# Minibinder design against LSm6

Target, the U6 snRNA-associated Sm-like protein LSm6 from Pezizomycotina: MSAEPESAPNGDSGDARDPSGFLSEIIGAPVTVKLNSGVVYKGELQSVDGYMNIALEDSKEFVDGKLRRNYGDAFIRGNNVMYISADAAQ

Starting minibinder, 70 residues: SPEKRELIEELADELLEELEEEGLDVPREEVEDFIERVYDELAEEFPENVFQILRKFRGLLLPAFLAANQ

This is the structural model for those sequences.
Amino acid sequence: MSAEPESAPNGDSGDARDPSGFLSEIIGAPVTVKLNSGVVYKGELQSVDGYMNIALEDSKEFVDGKLRRNYGDAFIRGNNVMYISADAAQ
Amino acid sequence: SPEKRELIEELADELLEELEEEGLDVPREEVEDFIERVYDELAEEFPENVFQILRKFRGLLLPAFLAANQ
């Protein structure tokens, strides 16, 4: 029902939050993002845009299950994403 | 559309399995209705990519479903 006028592919709609409900429910949640390369990022979901580009906060980069570095704020291109899942809040 | 329904049914199968593993017995219609709502909302905002978004983000459906029941 709410007007979502943002159709821009650069993720200009709603800025840090998407009012769609689904994405709103998971913004701020800890997530795991696995890339097609096999690299894994874990961080808090800050935003997702219409190209599935993902912004994470306090992200950590994992290679072969080992922490490689604290990445901090990360921007992940959607075409590199294999999947994203929620981490348990533990 | 037939592509929309097939995706909803596929995702519902998976979400029902996840809910069962959590010890929750949720009617299939409730799960399908939730997924269709997500699909429709994403399709309005991201019409070119809704299929890809749901397929890659399917691991977020369980927490979103649980949060929506609050």
């Amino acid at each position: 029902m709410s007007a979502e006028p943002e159709s821009a592919p650069n993720g200009d709609s709603g800025d840090a939050r998407d009012p769609s409900g689904f994405l709103s429910e998971i913004i701020g949640a800890p997530v795991t993002v696995k890339l097609n390369s096999g690299v894994v990022y874990k961080g808090e979901l800050q935003s997702v845009d219409g190209y599935m580009n993902i912004a994470l906060e306090d992200s950590k980069e994992f290679v072969d299950g080992k922490l490689r570095r604290n990445y901090g704020d990360a921007f992940i291109r959607g075409n590199n994403v294999m999947y994203i899942s929620a981490d348990a809040a533990q | 559309s037939p592509e929309k329904r097939e995706l909803i049914e596929e995702l519902a199968d998976e979400l029902l399995e996840e809910l069962e593993e959590e010890g929750l017995d949720v009617p299939r219609e409730e799960v399908e209705d939730f997924i269709e709502r997500v699909y429709d909302e994403l399709a309005e905002e991201f019409p070119e990519n809704v299929f890809q978004i749901l397929r890659k983000f399917r691991g977020l459906l369980l927490p979103a479903f649980l949060a929506a029941n609050q």

The site combined a helical patch of the target (F22, L23, I26), a turn with its flanking strands (V48 to M52) and a strand edge (M82 to A86). Binder V38, L42, F57, L60 and A64 surrounded target F22, binder F46, N49, Q52 and I53 met the turn, and binder K56 hydrogen-bonded to the backbone in and just before the strand.

None of these binders was made or assayed, so all structures and binding effects are predictions. Each round mutated the template, meaning the best design up to that point. Below, residues belong to the binder unless marked as the target's.

## The helical patch and the turn

Round 1 introduced E41K+E45I, and with this pair included the binder was predicted to underperform the template. In helix 2, E41 had rested against target S20, while E45 had no steady partner. The variant could not be placed reliably, which left the responsible mutation unidentified.

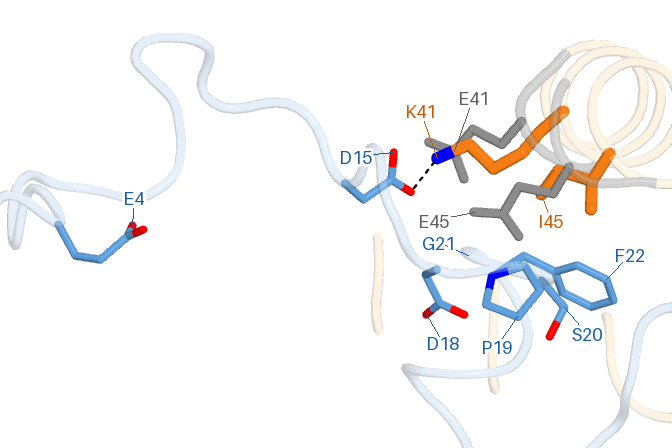
E41K+E45I near target D18, P19 and S20, with old side chains in gray, new ones in orange and target residues in blue. Each close-up shows one of several predicted models, with close polar atoms joined by dashes; the discussion ignores those that don't recur across predictions.

In round 2, the binder with I53M was expected to bind more avidly than the template. I53, in helix 3, had touched only target M52; methionine kept that contact and added target G50. Its longer, unbranched side chain probably reached further across the turn. G59 also gained a backbone hydrogen bond with target A86. I53M was carried forward.

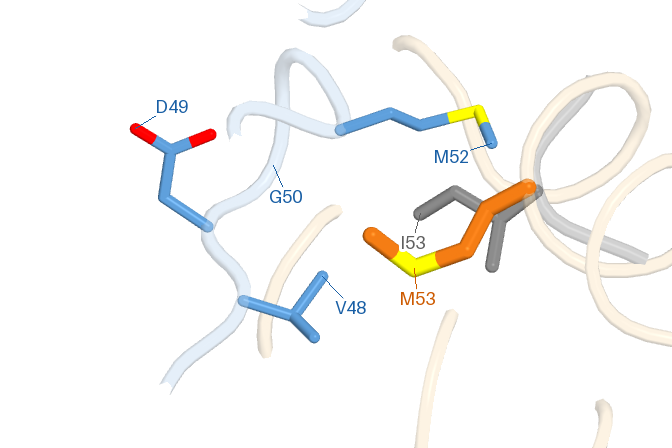
I53M beside target D49, G50 and M52.

After E41I+K56L+F57N in round 3, the binder showed a large loss in predicted affinity and had no dependable pose. In the template, E41 now hydrogen-bonded to the backbone of target F22 and L23, K56 bonded to that of target V81, and F57 lay among target F22, I26, V48 and I84. The mutations removed two hydrogen-bonding side chains and put an amide in a hydrophobic cluster, any of which could have been costly.

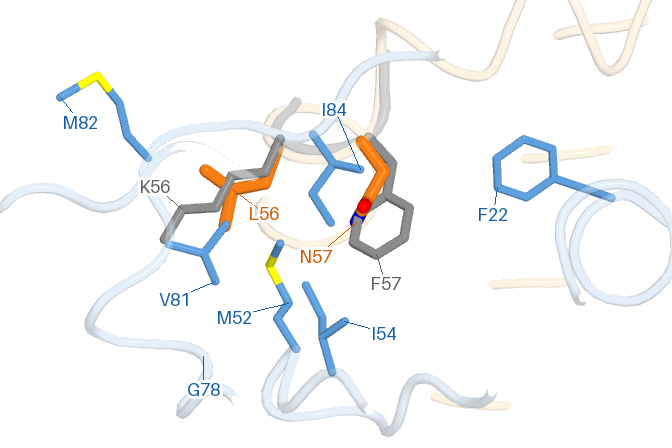
F57N and K56L near target F22, M52 and I84, with the variant laid onto the template's pose.

Round 4 tried N49D+F57Q, which seemed in the prediction to hurt binding badly. N49, in the loop before helix 3, had hydrogen-bonded to the backbone of target G50, and aspartate lacks its amide donor. No clear pose emerged, but a second failure with a polar residue at 57 suggested that this pocket needed a nonpolar occupant.

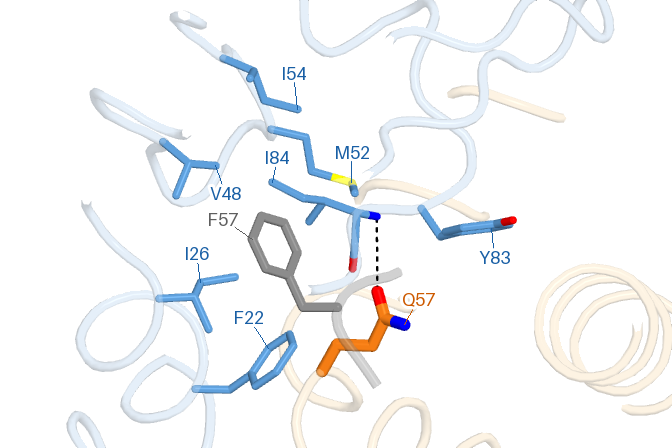
F57Q among target F22, I26, V48 and I84.

In round 5, L42F+L60Y+A64V left the binder's modelled hold looser than the template's. All three original residues had touched target F22, with L42 also meeting target L23, and L60 spanning target I26 and I84 to A86. Three larger side chains may have crowded this region, though the variant's placement was too uncertain to tell.

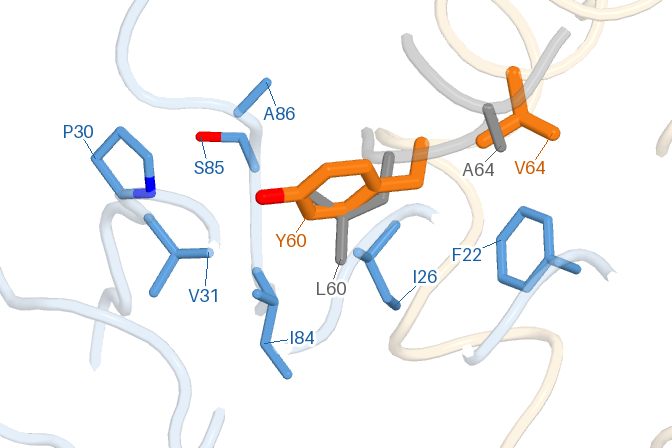
L60Y and A64V near target F22, I26 and I84 to A86.

With V38F+E41M included in round 6, the binder was predicted to track the template closely. F38 kept valine's contact with target F22 and added target P19. M41 gave up glutamate's backbone hydrogen bonds and lay against target P19 and L23. F34 and R37 also reached target P19, while L42, K56 and F57 each lost an interaction. New packing plausibly offset the losses, and the template was retained.

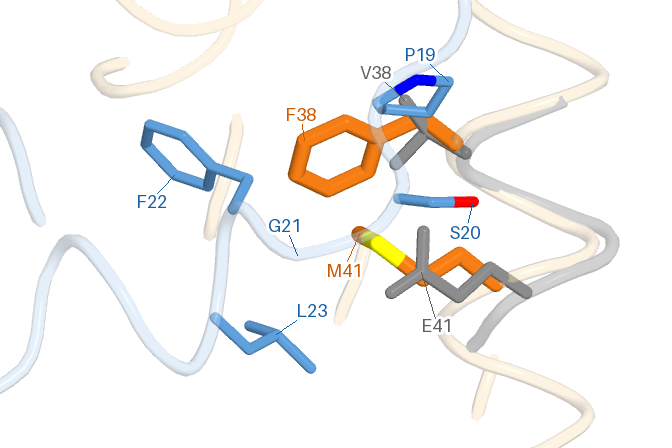
V38F+E41M near target P19, F22 and L23, with the old binder laid onto the new pose.

## The strand edge and the surroundings of target F22

The round 7 binder, with N49M+L60W+P63K, was expected to bind far less avidly than the template. It lost the amide that had bonded to target G50, the leucine lying between the target's helix and strand, and the proline resting on target A86. Tryptophan may have been too bulky, but without a trustworthy pose the causes could not be separated.

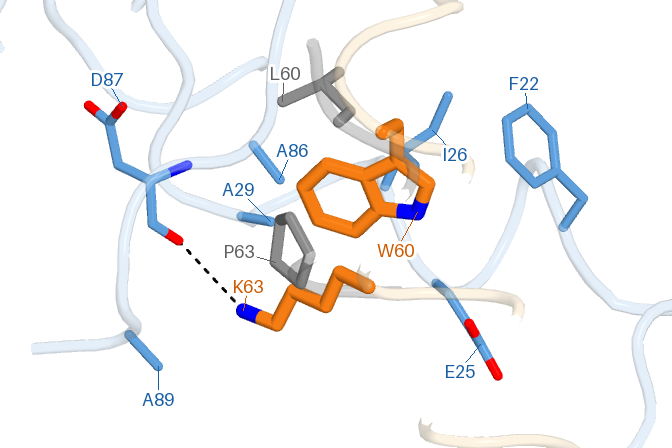
L60W and P63K near target F22, I26 and A86.

After E45K+K56H in round 8, the binder showed a gain in computed affinity over the template. E45 had only grazed target L23, whereas K45 packed against it, presumably through its methylene groups. H56 stayed against target M52 and V81, but hydrogen-bonded to the backbone of target M52 in place of target V81 and I84. F57 lost target I26, and G59 lost its bond to target A86. Neither mutation was isolated, and both were carried forward.

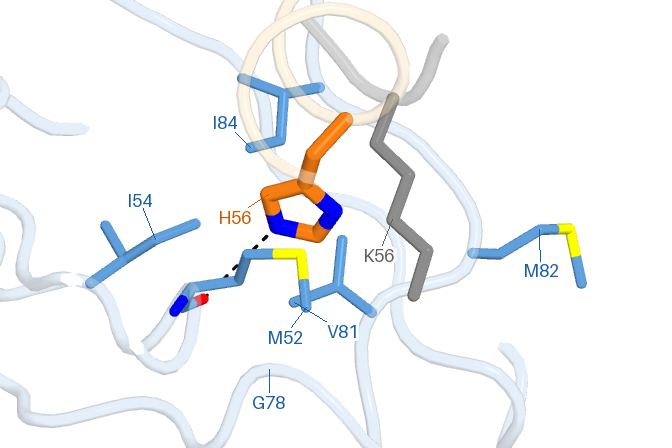
K56H beside target M52, G78 and V81.

Round 9 tested V38E alone, and it appeared to damage predicted binding severely. Valine had packed against target F22. Glutamate touched target G21 and F22 and bonded to the F22 backbone, while E41 lost its own bond there and its packing on both residues. New hydrogen bonds from E41 to target G21 and from K45 to target D18 did not compensate. A second carboxylate probably competed with E41 and was costly to bury beside an aromatic ring.

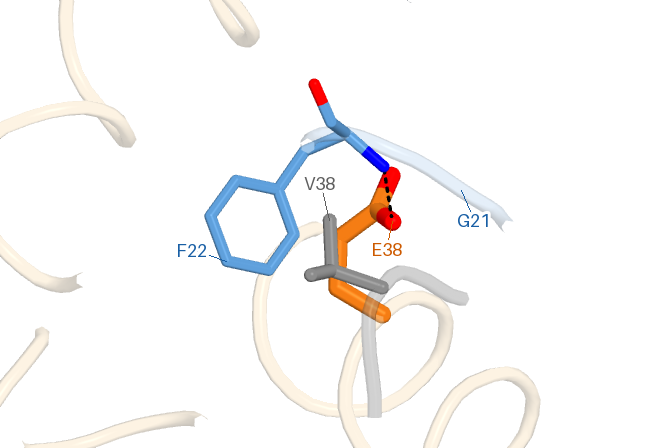
V38E beside target G21 and F22.

In round 10, V38Y+L60R left the predicted hold far looser, with no reliable pose. V38 had touched target F22, and L60 had covered target F22, I26, V31 and I84 to A86. Arginine's charge was a likely mismatch for that largely nonpolar surface, although the tyrosine may have contributed.

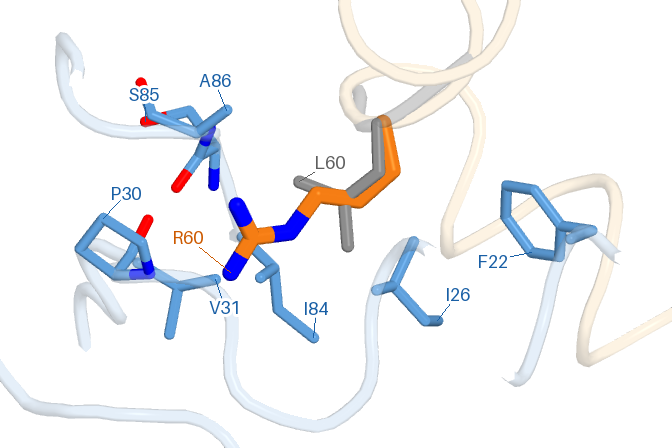
L60R near target I26, V31 and I84, with the variant laid onto the template's pose.

## The face of helix 3

Once E18D+N49Q+F57L was included in round 11, the binder was predicted to outbind the template. Position 18, in helix 1, made no steady target contact before or after. Q49 packed against target G50 instead of hydrogen-bonding to it. F57 had touched target F22, V48, I54 and I84, whereas L57 met target F22 and M52. Q52 lost its contact with target M52, and H56 its hydrogen bond there. Leucine kept position 57 hydrophobic, but the contacts did not explain the gain. All three mutations entered the template.

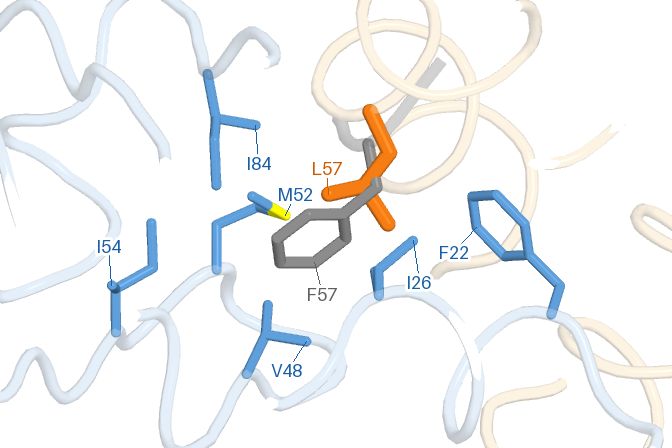
F57L among target F22, V48, M52 and I84.

With M53L+L60Y in round 12, the binder was expected to bind far less avidly than the template, and its position on the target was unresolved. M53 had stretched across target D49, G50 and M52, a span that branched leucine might not cover. Tyrosine at 60 had now featured in two losses, suggesting a poor fit between the target's helix and strand.

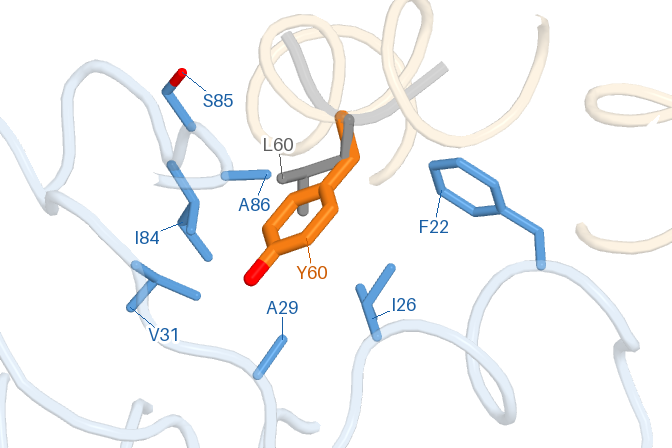
L60Y near target F22, I26, V31 and I84.

After L57F+A67V in round 13, predicted affinity fell far below the template's, and no convincing pose remained. L57 had touched target F22 and M52, and A67, near the end of helix 3, had touched target E25. Since earlier templates had accommodated F57, the bulkier residue at 67 was a reasonable suspect, but undoing F57L may also have mattered.

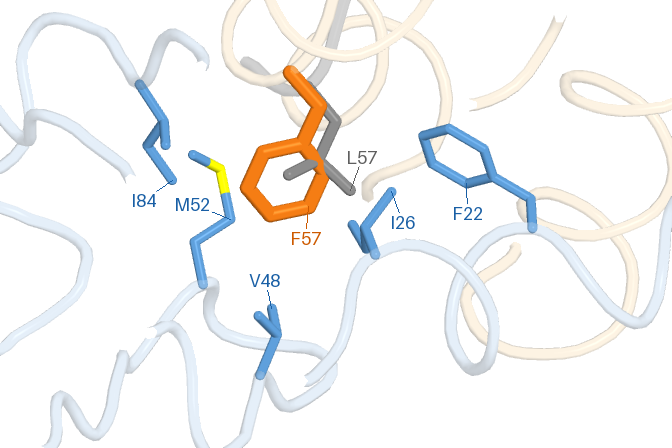
L57F among target F22, M52 and I84.

Round 14 tried F46Y+L57I+A64G, which seemed to hurt modelled binding. Y46 kept the loop's contacts with target D49 and G50, and I57 kept target F22 and M52 while adding target I84. G64 scarcely reached target F22, where alanine had packed. F34, Q49 and M53 gained contacts, but L60 lost target I26. Glycine and the β-branched isoleucine both favor helices less than the residues they replaced, so helix 3 may have suffered.

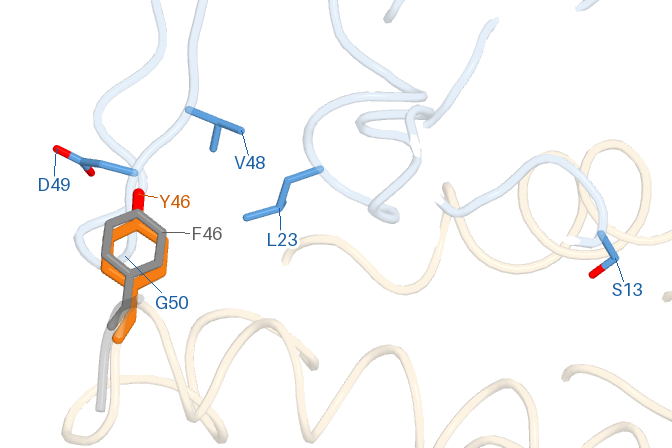
F46Y beside target L23, D49 and G50.

In round 15, K45E+L60W+A64F left the computed hold far looser than the template's. E45 gave up lysine's packing on target L23. W60 kept leucine's partners and added target A29, and F64 spread from target F22 to G21 and E25. However, E41 lost its hydrogen bond to target L23, and A67 lost target E25. The large rings touched more of the target but may have displaced their neighbors, and the reversal at 45 could share the blame.

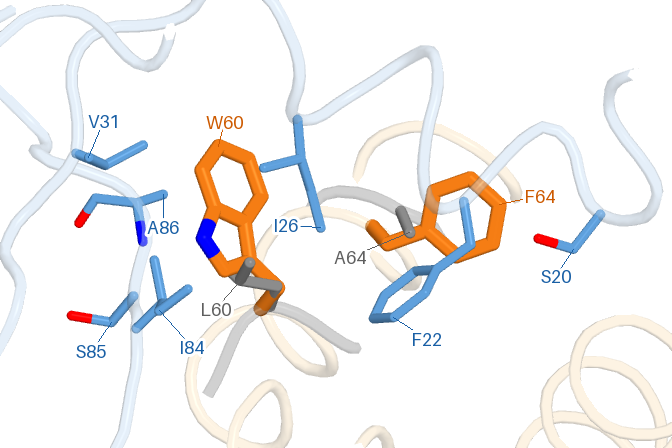
L60W and A64F near target F22, I26 and V31.

With M53A+G59S included in round 16, the binder was predicted to underperform the template by a wide margin. A53 retained target M52 but no longer reached target D49 or G50. G59 had only brushed the strand, whereas S59 touched target S85 and bonded to the backbone of target I84; F46 also gained target L23. Lost coverage of the turn would fit round 2, though a cost from serine could not be excluded.

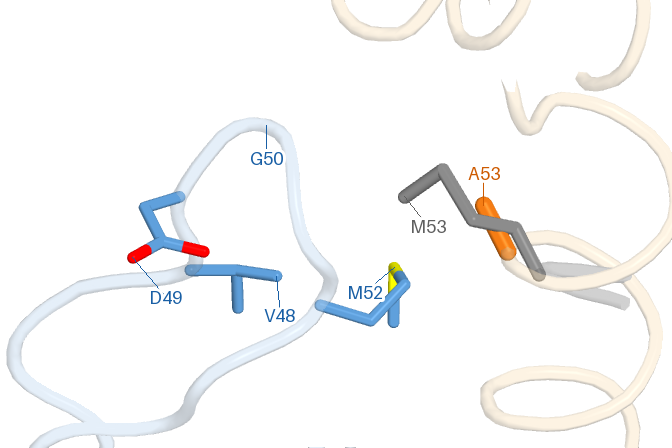
M53A beside target D49, G50 and M52.

## Side chains facing the target's backbone

In round 17, the binder with F46Y+H56K was expected to bind more avidly than the template. Y46 lay against target D49 and G50, as phenylalanine had. The restored K56 kept target M52 and the backbone pairing with target I84, shifted its packing from target V81 to M82, and hydrogen-bonded to the target V81 backbone. Lysine's flexible amine suits an exposed carbonyl, and tyrosine may suit the polar turn. Histidine had been part of an earlier gain, however, so any preference at 56 may have depended on context. Both mutations were carried forward.

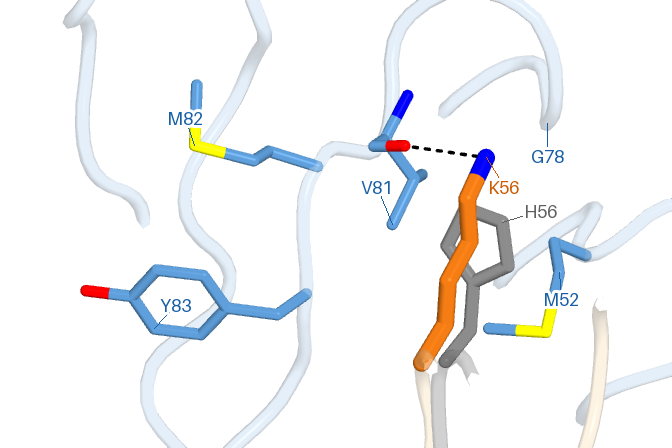
H56K beside target M52, V81 and M82.

After E41I alone in round 18, the binder showed a large loss in predicted affinity. E41 had packed against target G21 and F22 and bonded to the backbone of target F22 and L23. I41 touched target R17, P19 and F22 but could form no such bonds. K56 gained interactions, while M53 lost target D49 and L57 lost target F22 and I84. The carboxylate probably capped free backbone NH groups at the start of the target's helix and helped seat the binder.

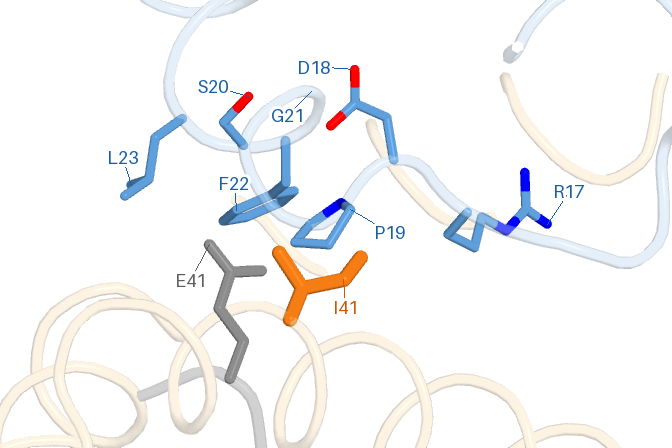
E41I near target R17, P19, F22 and L23.

Round 19 tried E41L+L42F+K56A, which appeared to weaken predicted binding greatly and gave no credible pose. It removed the side chains that had bonded to the target's backbone at F22, L23 and V81, and enlarged the residue resting on target L23. Losing both polar anchors was a plausible cause.

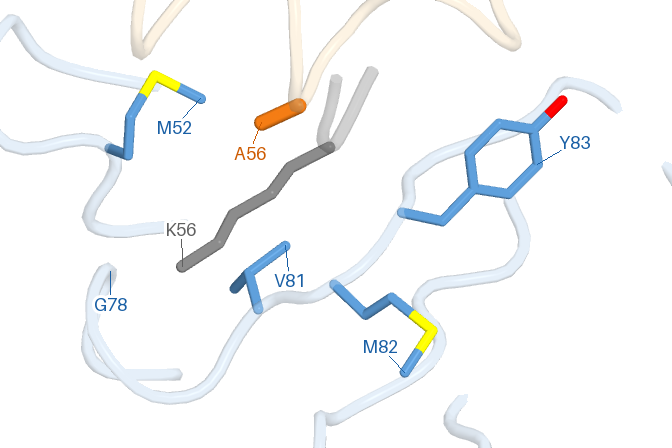
K56A near target M52, V81 and M82.

## The whole interface

The best design came from round 17 and differed from the start by E18D+E45K+F46Y+N49Q+I53M+F57L. It was predicted to bind far better than the starting design, with a confidently modelled interface.

Final sequence: SPEKRELIEELADELLEDLEEEGLDVPREEVEDFIERVYDELAEKYPEQVFQMLRKLRGLLLPAFLAANQ

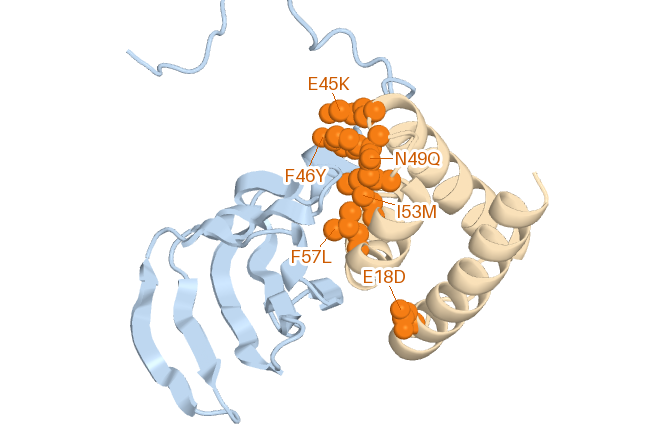
The final complex, with the target in pale blue, the binder in pale orange and side chains that differ from the start as orange spheres.

The predictions favored small and medium aliphatic side chains around target F22, supplied by V38, L57, L60, L61 and A64, with L42 on target L23. At the turn they favored methionine at 53, the only gain traced to a single mutation. K45, Y46, Q49 and L57 arrived in favorable combinations, so their individual value was less certain.

They also favored hydrogen bonds to the target's backbone, from glutamate at 41 at the helix and from lysine or histidine at 56 near the strand, where G59 paired with target A86. Replacing E41 broke even only as methionine together with V38F.

The clearest things to avoid were glutamate at 38 and isoleucine at 41. Every variant with a polar residue at 57, an aromatic residue or arginine at 60, phenylalanine at 42 or a replacement for A64 also lost predicted affinity, though always alongside other mutations. Overall, the predictions favored a compact hydrophobic core flanked by backbone hydrogen bonds over bulkier side chains that merely touched more of the target.